Student: The target is UPF0102 protein H0V76_00770 from Acidobacteriota, with this sequence: MLQELGISKQDSRPQRVSSSELGVKGEAMAAKRLEADGYRLVLSNFKVPIGRNTKGVQVTGEIDIVALDGETLCFVEVKTRRKRDFGGPLTAVDRRKQRQITRTARGYRQMFGVWAMPYRFDVVTVVLRKGEPAEIEIVKGFWSEQKFRKQRWSGDNAWSG

The starting minibinder is: MLWMQQKIKDVMEDFDDSGTEDLSLLEAEFDKLLPEILEEEKPEAKSIMKNAIDYLEDFYENN

Here is the predicted structure of the unmutated complex.
């Protein structure tokens, strides 16, 4: 199941105590919960360049999970935290991250020829608890692309997609 | 479809990790992948591969 999501993509072993190990664990739990809720998993860890920062360095966007909820294409951000780190997952998907994911999703839709599909941005929060099952919540439609497209109604000359 | 998309993603991720912007290398890797794809899926795979090349070409030209 998880290998179909592209999780096994490297020869080198991951560090077991790194923050990337926590993220991988949370993503695996999110994927399992999404399937249990009827989603069909399509792809994990999708990456494309989406811009350059002020120093000219390439910025690569990433989408944790691409999935289908019925006929809706869902771009899912997974937020993993420990129980004691309140102030946590839902409030931490800030506008910059939302913008980056939205740009990355446009790249996905363009590459895979699915820009006409209904689509949505979901968040899965994973709260790890010592000695207990994780608390997992799916928030459908946490934000929309319309938040980042106000310029479209005012100018037609810059339509590049 | 899911297997095909995963394979294309894996090739693209390796290309991005390499640090090169030479798209001919990505095209060569896509050409190597194509025989592994089911015949009925090849037209869609070729379209996705072309779209990926077009996306990156536009990105490198404009960013």

Tutor: Every structure and outcome here is a computed prediction, with no experimental confirmation.

Student: What does the first step, p.Phe59Trp in the binder's third helix, do?

Tutor: Predicted affinity decreases sharply. Phe59 lies against target Pro49, Ile50, Gly51 and Gln58. With tryptophan, the binder cannot be placed reliably, so the cause is unclear. Phenylalanine stays.

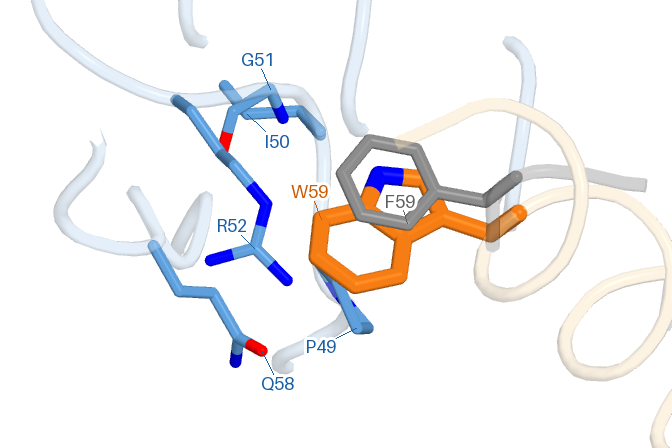
Replacement p.Phe59Trp, with the old side chain gray, the new one orange, and target residues including Pro49, Gly51 and Gln58 blue. Only one of the repeated predictions is pictured each time, with dashes for its possible hydrogen bonds; a bond that most other predictions lack is treated as absent in the text.

Student: And p.Asp16Leu, in the first helix?

Tutor: It is predicted to improve binding. Asp16 hydrogen-bonds to target Gln58, whereas leucine rests on target Lys47 and Pro49. The proline ring and lysine's hydrocarbon stem probably suit a nonpolar neighbor. This becomes the best design so far.

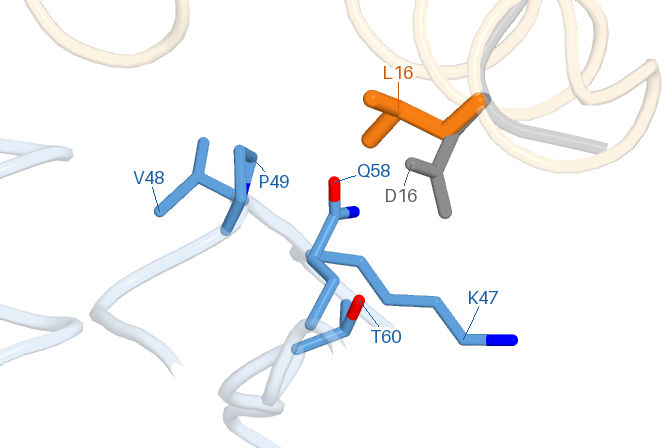
Replacement p.Asp16Leu beside target Lys47, Pro49 and Gln58.

Student: What about p.Glu13Trp in the first helix with p.Ile48Lys in the third?

Tutor: Predicted binding is greatly reduced, and both are dropped. Trp13 still touches target Lys47 but lacks glutamate's salt bridge to it. Lys48 keeps isoleucine's contact with target Phe112 and adds a hydrogen bond to its backbone, while binder Asn51 loses its bond to target Met111. Neither replacement can be blamed alone.

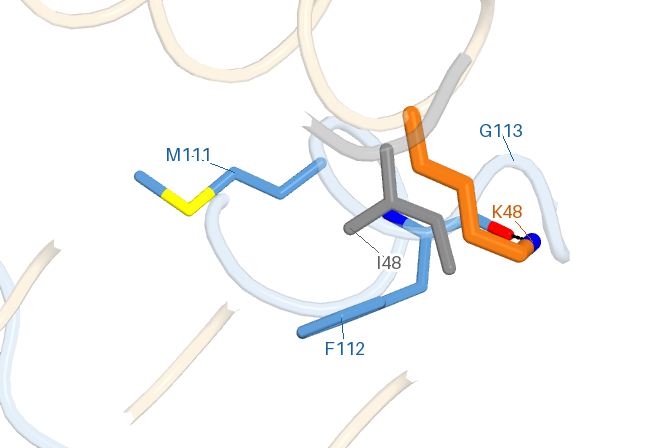
Replacement p.Ile48Lys beside target Met111, Phe112 and Gly113.

Student: How does p.Leu2Asn, in the binder's opening loop, fare?

Tutor: Predicted binding is essentially unchanged. Asparagine largely gives up leucine's contact with target Val42, while binder Met1 settles against target Leu41 and Val42, perhaps compensating. Leu2 remains.

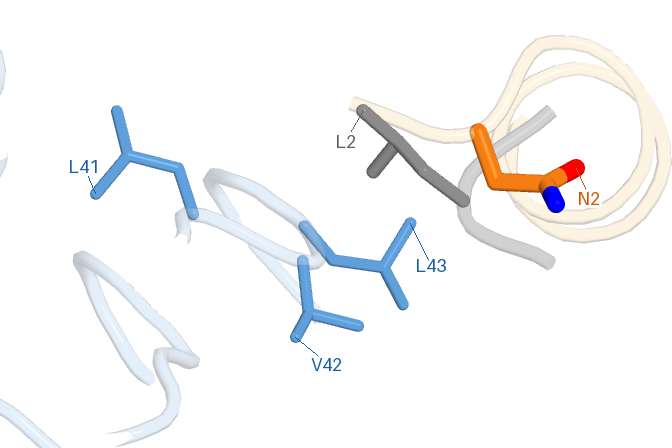
Replacement p.Leu2Asn near target Leu41, Val42 and Leu43.

Student: What follows from p.Gln5Lys, in the first helix?

Tutor: Predicted affinity increases, and Lys5 is carried forward. Both side chains lie against target Phe112, but lysine loses glutamine's hydrogen bond to target Tyr108. The contacts do not explain the gain.

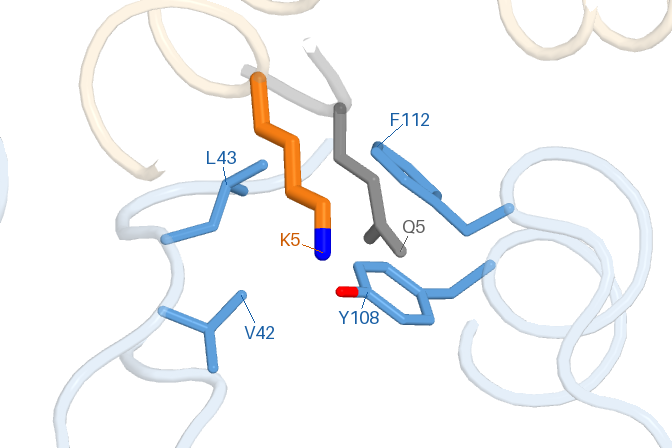
Replacement p.Gln5Lys near target Val42, Tyr108 and Phe112.

Student: And p.Tyr55His, in the third helix?

Tutor: It is predicted to impair binding severely. Tyr55 fits against target Val48, Pro49, Gly107, Gln110 and Met111, and hydrogen-bonds to the Pro49 backbone. Histidine only touches Val48 and bonds to Gln110. Its smaller, more polar ring probably covers this largely nonpolar patch poorly. Tyrosine stays.

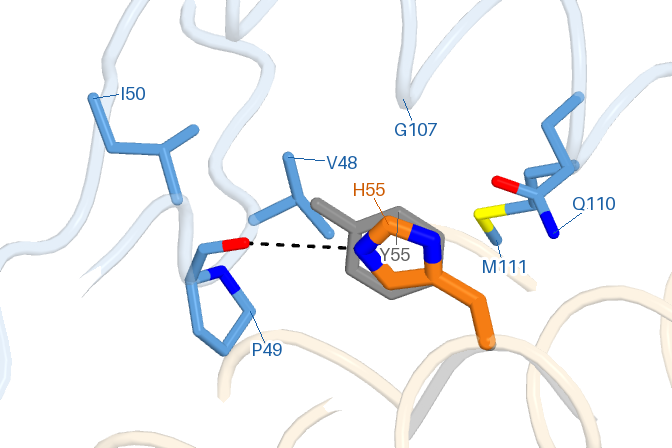
Replacement p.Tyr55His among target Val48, Pro49, Gln110 and Met111.

Student: What does p.Leu2Ile do?

Tutor: It leaves predicted binding about the same. Leucine here rests on target Leu41 and Val42, which isoleucine merely grazes, suggesting that this side-chain contact matters little. The replacement is not kept.

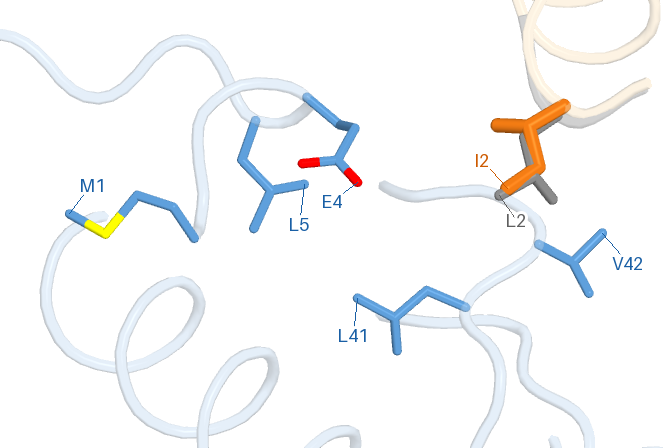
Replacement p.Leu2Ile near target Leu41 and Val42.

Student: How about p.Asn51Ser, in the third helix?

Tutor: Predicted affinity decreases, so Asn51 remains. Both residues touch target Met111, but the shorter serine lacks asparagine's hydrogen bond to that residue's backbone, and seemingly offers nothing in exchange.

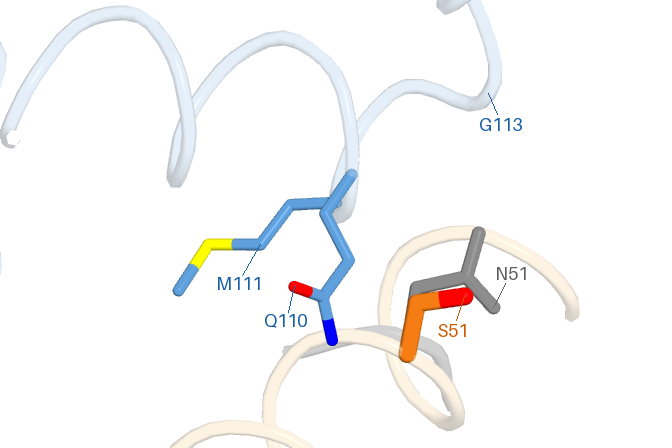
Replacement p.Asn51Ser beside target Gln110 and Met111.

Student: What happens with p.Leu2Asp plus p.Ala52Ile?

Tutor: Together they are predicted to boost binding, and both join the best design so far. Asp2 trades leucine's packing for a backbone-to-backbone hydrogen bond with target Val42, and binder Met1 gains contact with target Leu41 and Val42. In the third helix, Ile52 meets target Met111 as alanine does, possibly more snugly. The gain comes despite binder Glu21 losing its salt bridge to target Arg52, and cannot be assigned to either replacement.

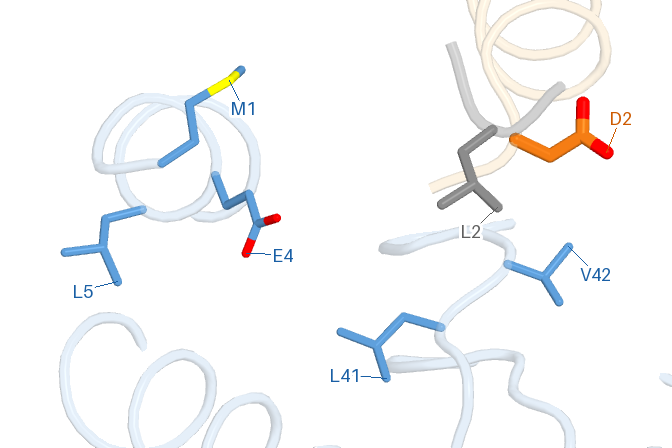
Replacement p.Leu2Asp near target Leu41 and Val42.

Student: And p.Met12Val, in the first helix, with p.Phe59Gln?

Tutor: This step is predicted to diminish binding greatly, and is discarded. Met12 reaches target Phe46 and Met111, while the shorter valine makes no lasting contact. Gln59 swaps phenylalanine's broad packing for a hydrogen bond to the target Gly51 backbone, and binder Asn63 loses its bond to target Arg52. Lost nonpolar contact is a likely cause, though each replacement's share is unknown.

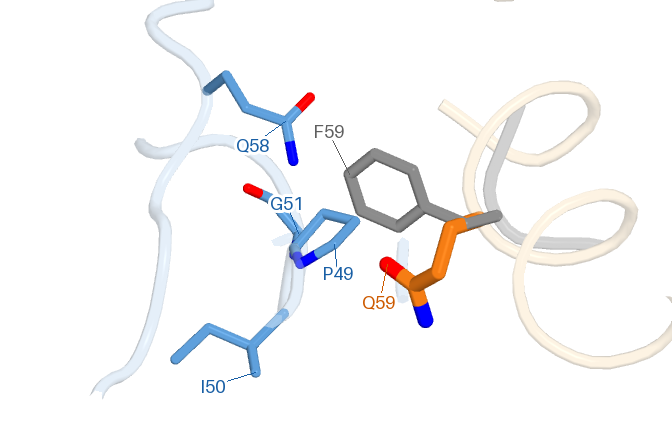
Replacement p.Phe59Gln beside target Pro49, Ile50, Gly51 and Gln58.

Student: What comes of p.Glu13Ser?

Tutor: Predicted binding is improved, and Ser13 is kept. By now Glu13 only skims target Asn45 and Lys47, as does serine. Nearby, however, binder Lys5, Lys9 and Leu16 gain contact with target Val42, Asn45 and Lys47, respectively. A smaller residue may let the first helix settle more closely.

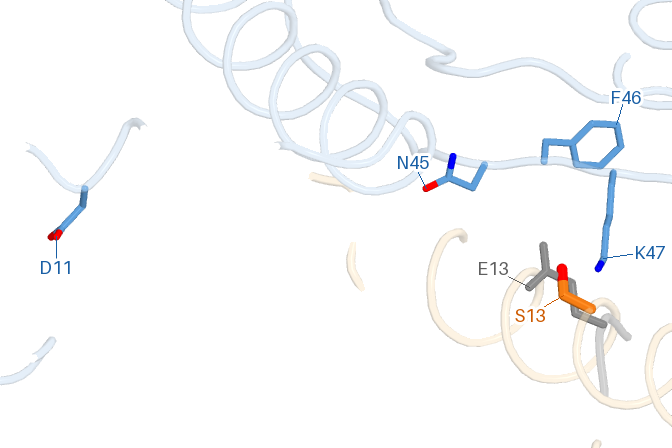
Replacement p.Glu13Ser near target Asn45, Phe46 and Lys47.

Student: How does p.Ile52Trp fare?

Tutor: Predicted affinity decreases steeply. Tryptophan keeps the contact with target Met111 and reaches target Phe46, but binder Met12 loses its hold on both. The bulky ring apparently crowds out its neighbor. Ile52 stays.

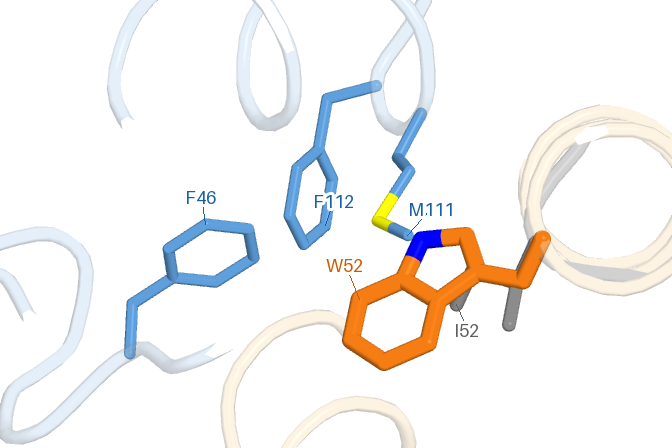
Replacement p.Ile52Trp beside target Phe46, Met111 and Phe112.

Student: And p.Ile48Ala?

Tutor: Predicted binding hardly moves. Alanine still touches target Phe112, so isoleucine's extra bulk seems dispensable. The best design so far keeps Ile48.

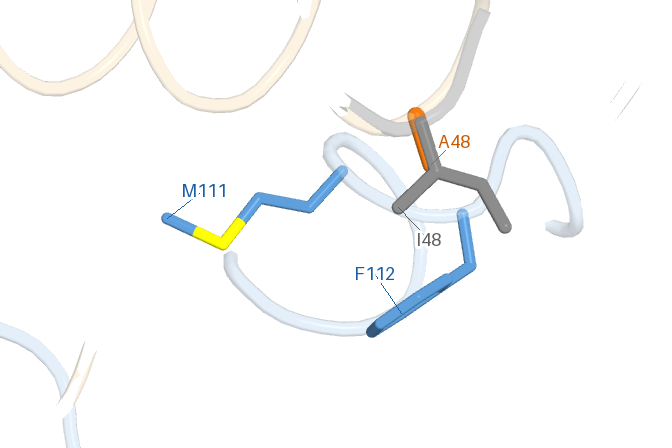
Replacement p.Ile48Ala beside target Met111 and Phe112.

Student: What about p.Asp17Glu, in the first helix, with p.Ile52Val?

Tutor: Predicted affinity stays about level, and neither is adopted. Glu17 preserves aspartate's salt bridge to target Lys47, and Val52 still meets target Met111. Binder Leu16 slips off Lys47 and binder Asn51 loses a hydrogen bond to target Gln110, at no evident net cost.

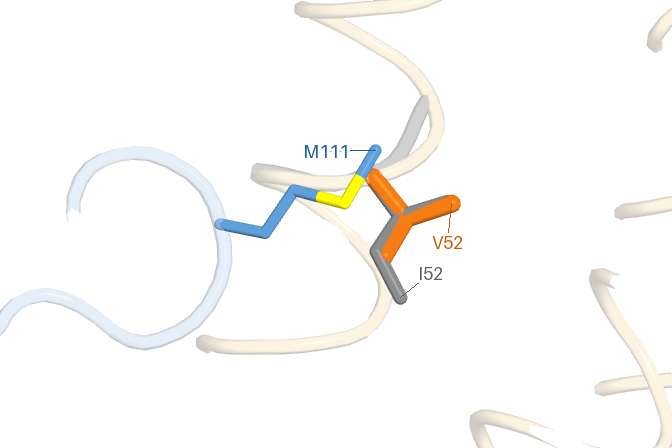
Replacement p.Ile52Val beside target Met111.

Student: What does p.Ile52Met do?

Tutor: Predicted binding is practically unchanged. Methionine keeps the contact with target Met111 and extends to target Phe112. Its flexible chain seems to fit without adding an advantage, so isoleucine remains.

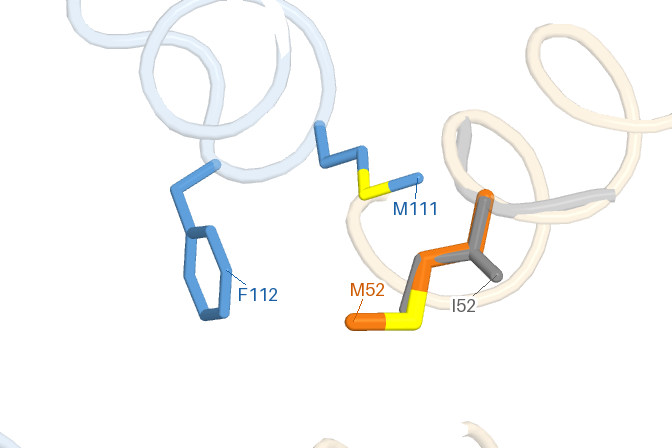
Replacement p.Ile52Met beside target Met111 and Phe112.

Student: And p.Phe59Trp, now on the best design so far?

Tutor: This time predicted affinity is about the same. Tryptophan lies on target Pro49, Gly51 and Gln58, missing only Ile50. The intervening replacements may anchor the binder well enough to accommodate the larger ring, so a result from one design need not transfer to another. Phe59 is retained.

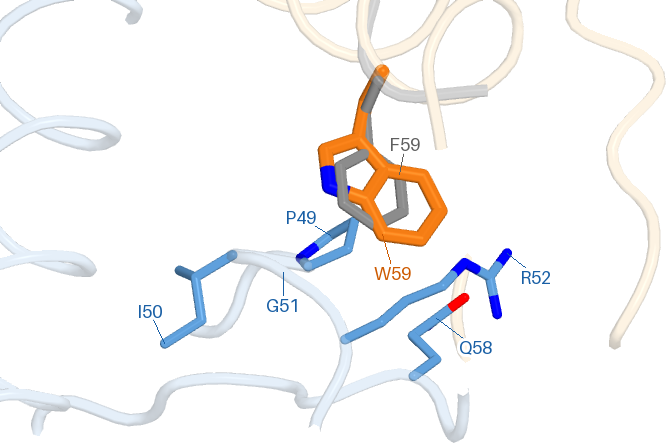
Replacement p.Phe59Trp beside target Pro49, Ile50, Gly51 and Gln58.

Student: How about p.Asn51Leu?

Tutor: It makes little difference to predicted binding, and Asn51 stays. Leucine forfeits the hydrogen bonds to the backbone of target Gln110 and Met111 but still rests on Met111, which binder Leu56 now touches too. Nonpolar contact may repay the lost bonds in a way serine cannot.

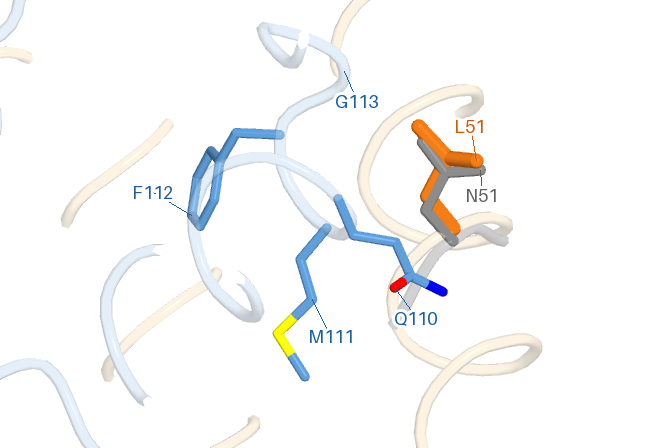
Replacement p.Asn51Leu beside target Gln110, Met111 and Phe112.

Student: What happens with p.Tyr55Leu?

Tutor: Predicted binding is roughly unchanged, and tyrosine is kept. Leucine loses the contact with target Val48 and the bond to the target Pro49 backbone, yet still covers target Gly107, Gln110 and Met111. Histidine loses that packing, albeit in an earlier design, so covering this target helix probably matters more than the hydrogen bond.

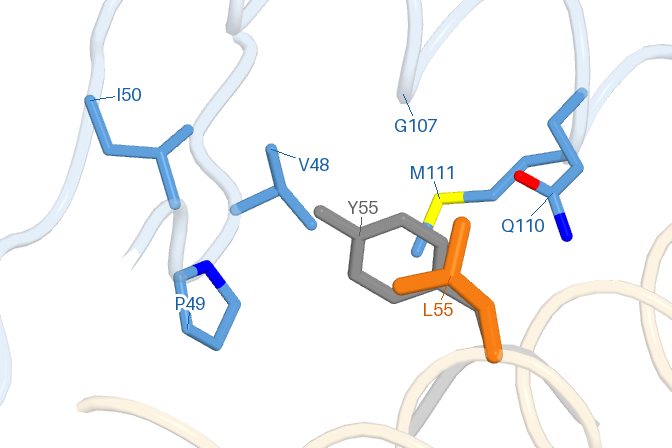
Replacement p.Tyr55Leu among target Val48, Gly107, Gln110 and Met111.

Student: Which design is best overall?

Tutor: The one combining p.Leu2Asp, p.Gln5Lys, p.Glu13Ser, p.Asp16Leu and p.Ala52Ile. Its predicted binding is greatly improved over the start, and its interface is modelled with confidence. Its sequence is: MDWMKQKIKDVMSDFLDSGTEDLSLLEAEFDKLLPEILEEEKPEAKSIMKNIIDYLEDFYENN

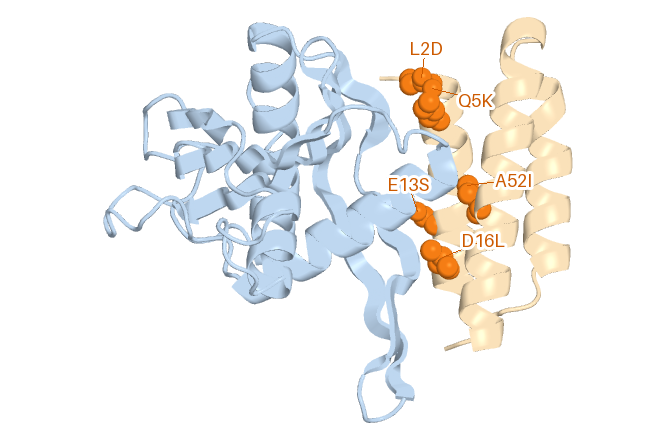
The final complex, with the target pale blue, the binder pale orange, and side chains that differ from the start as orange spheres.

Student: So what does this target want from a binder?

Tutor: The predictions favor nonpolar cover from two binder helices. In the first, Met12 spans target Phe46 and Met111, and leucine outperforms aspartate at position 16, beside target Lys47 and Pro49. Lysine is preferred to glutamine at 5, and a small serine to glutamate at 13.

In the third helix, they favor tyrosine or leucine at 55 against the target helix, and an aromatic ring at 59 over target Pro49 and Gly51, most dependably phenylalanine. Beside target Met111, position 52 suits a medium-sized hydrophobic residue, and 51 takes either hydrogen-bonding asparagine or nonpolar leucine. Position 48 tolerates alanine.

Polar contacts surround this core: binder Asp2 and Lys9 bond to the backbone of target Val42 and Ser44, and binder Asp17 and Glu21 pair with target Lys47 and Arg52, though no step isolates their worth.

The predictions disfavor tryptophan at 52, histidine at 55 and serine at 51. They also weigh against Val12 with Gln59, and Trp13 with Lys48, each judged only as a pair.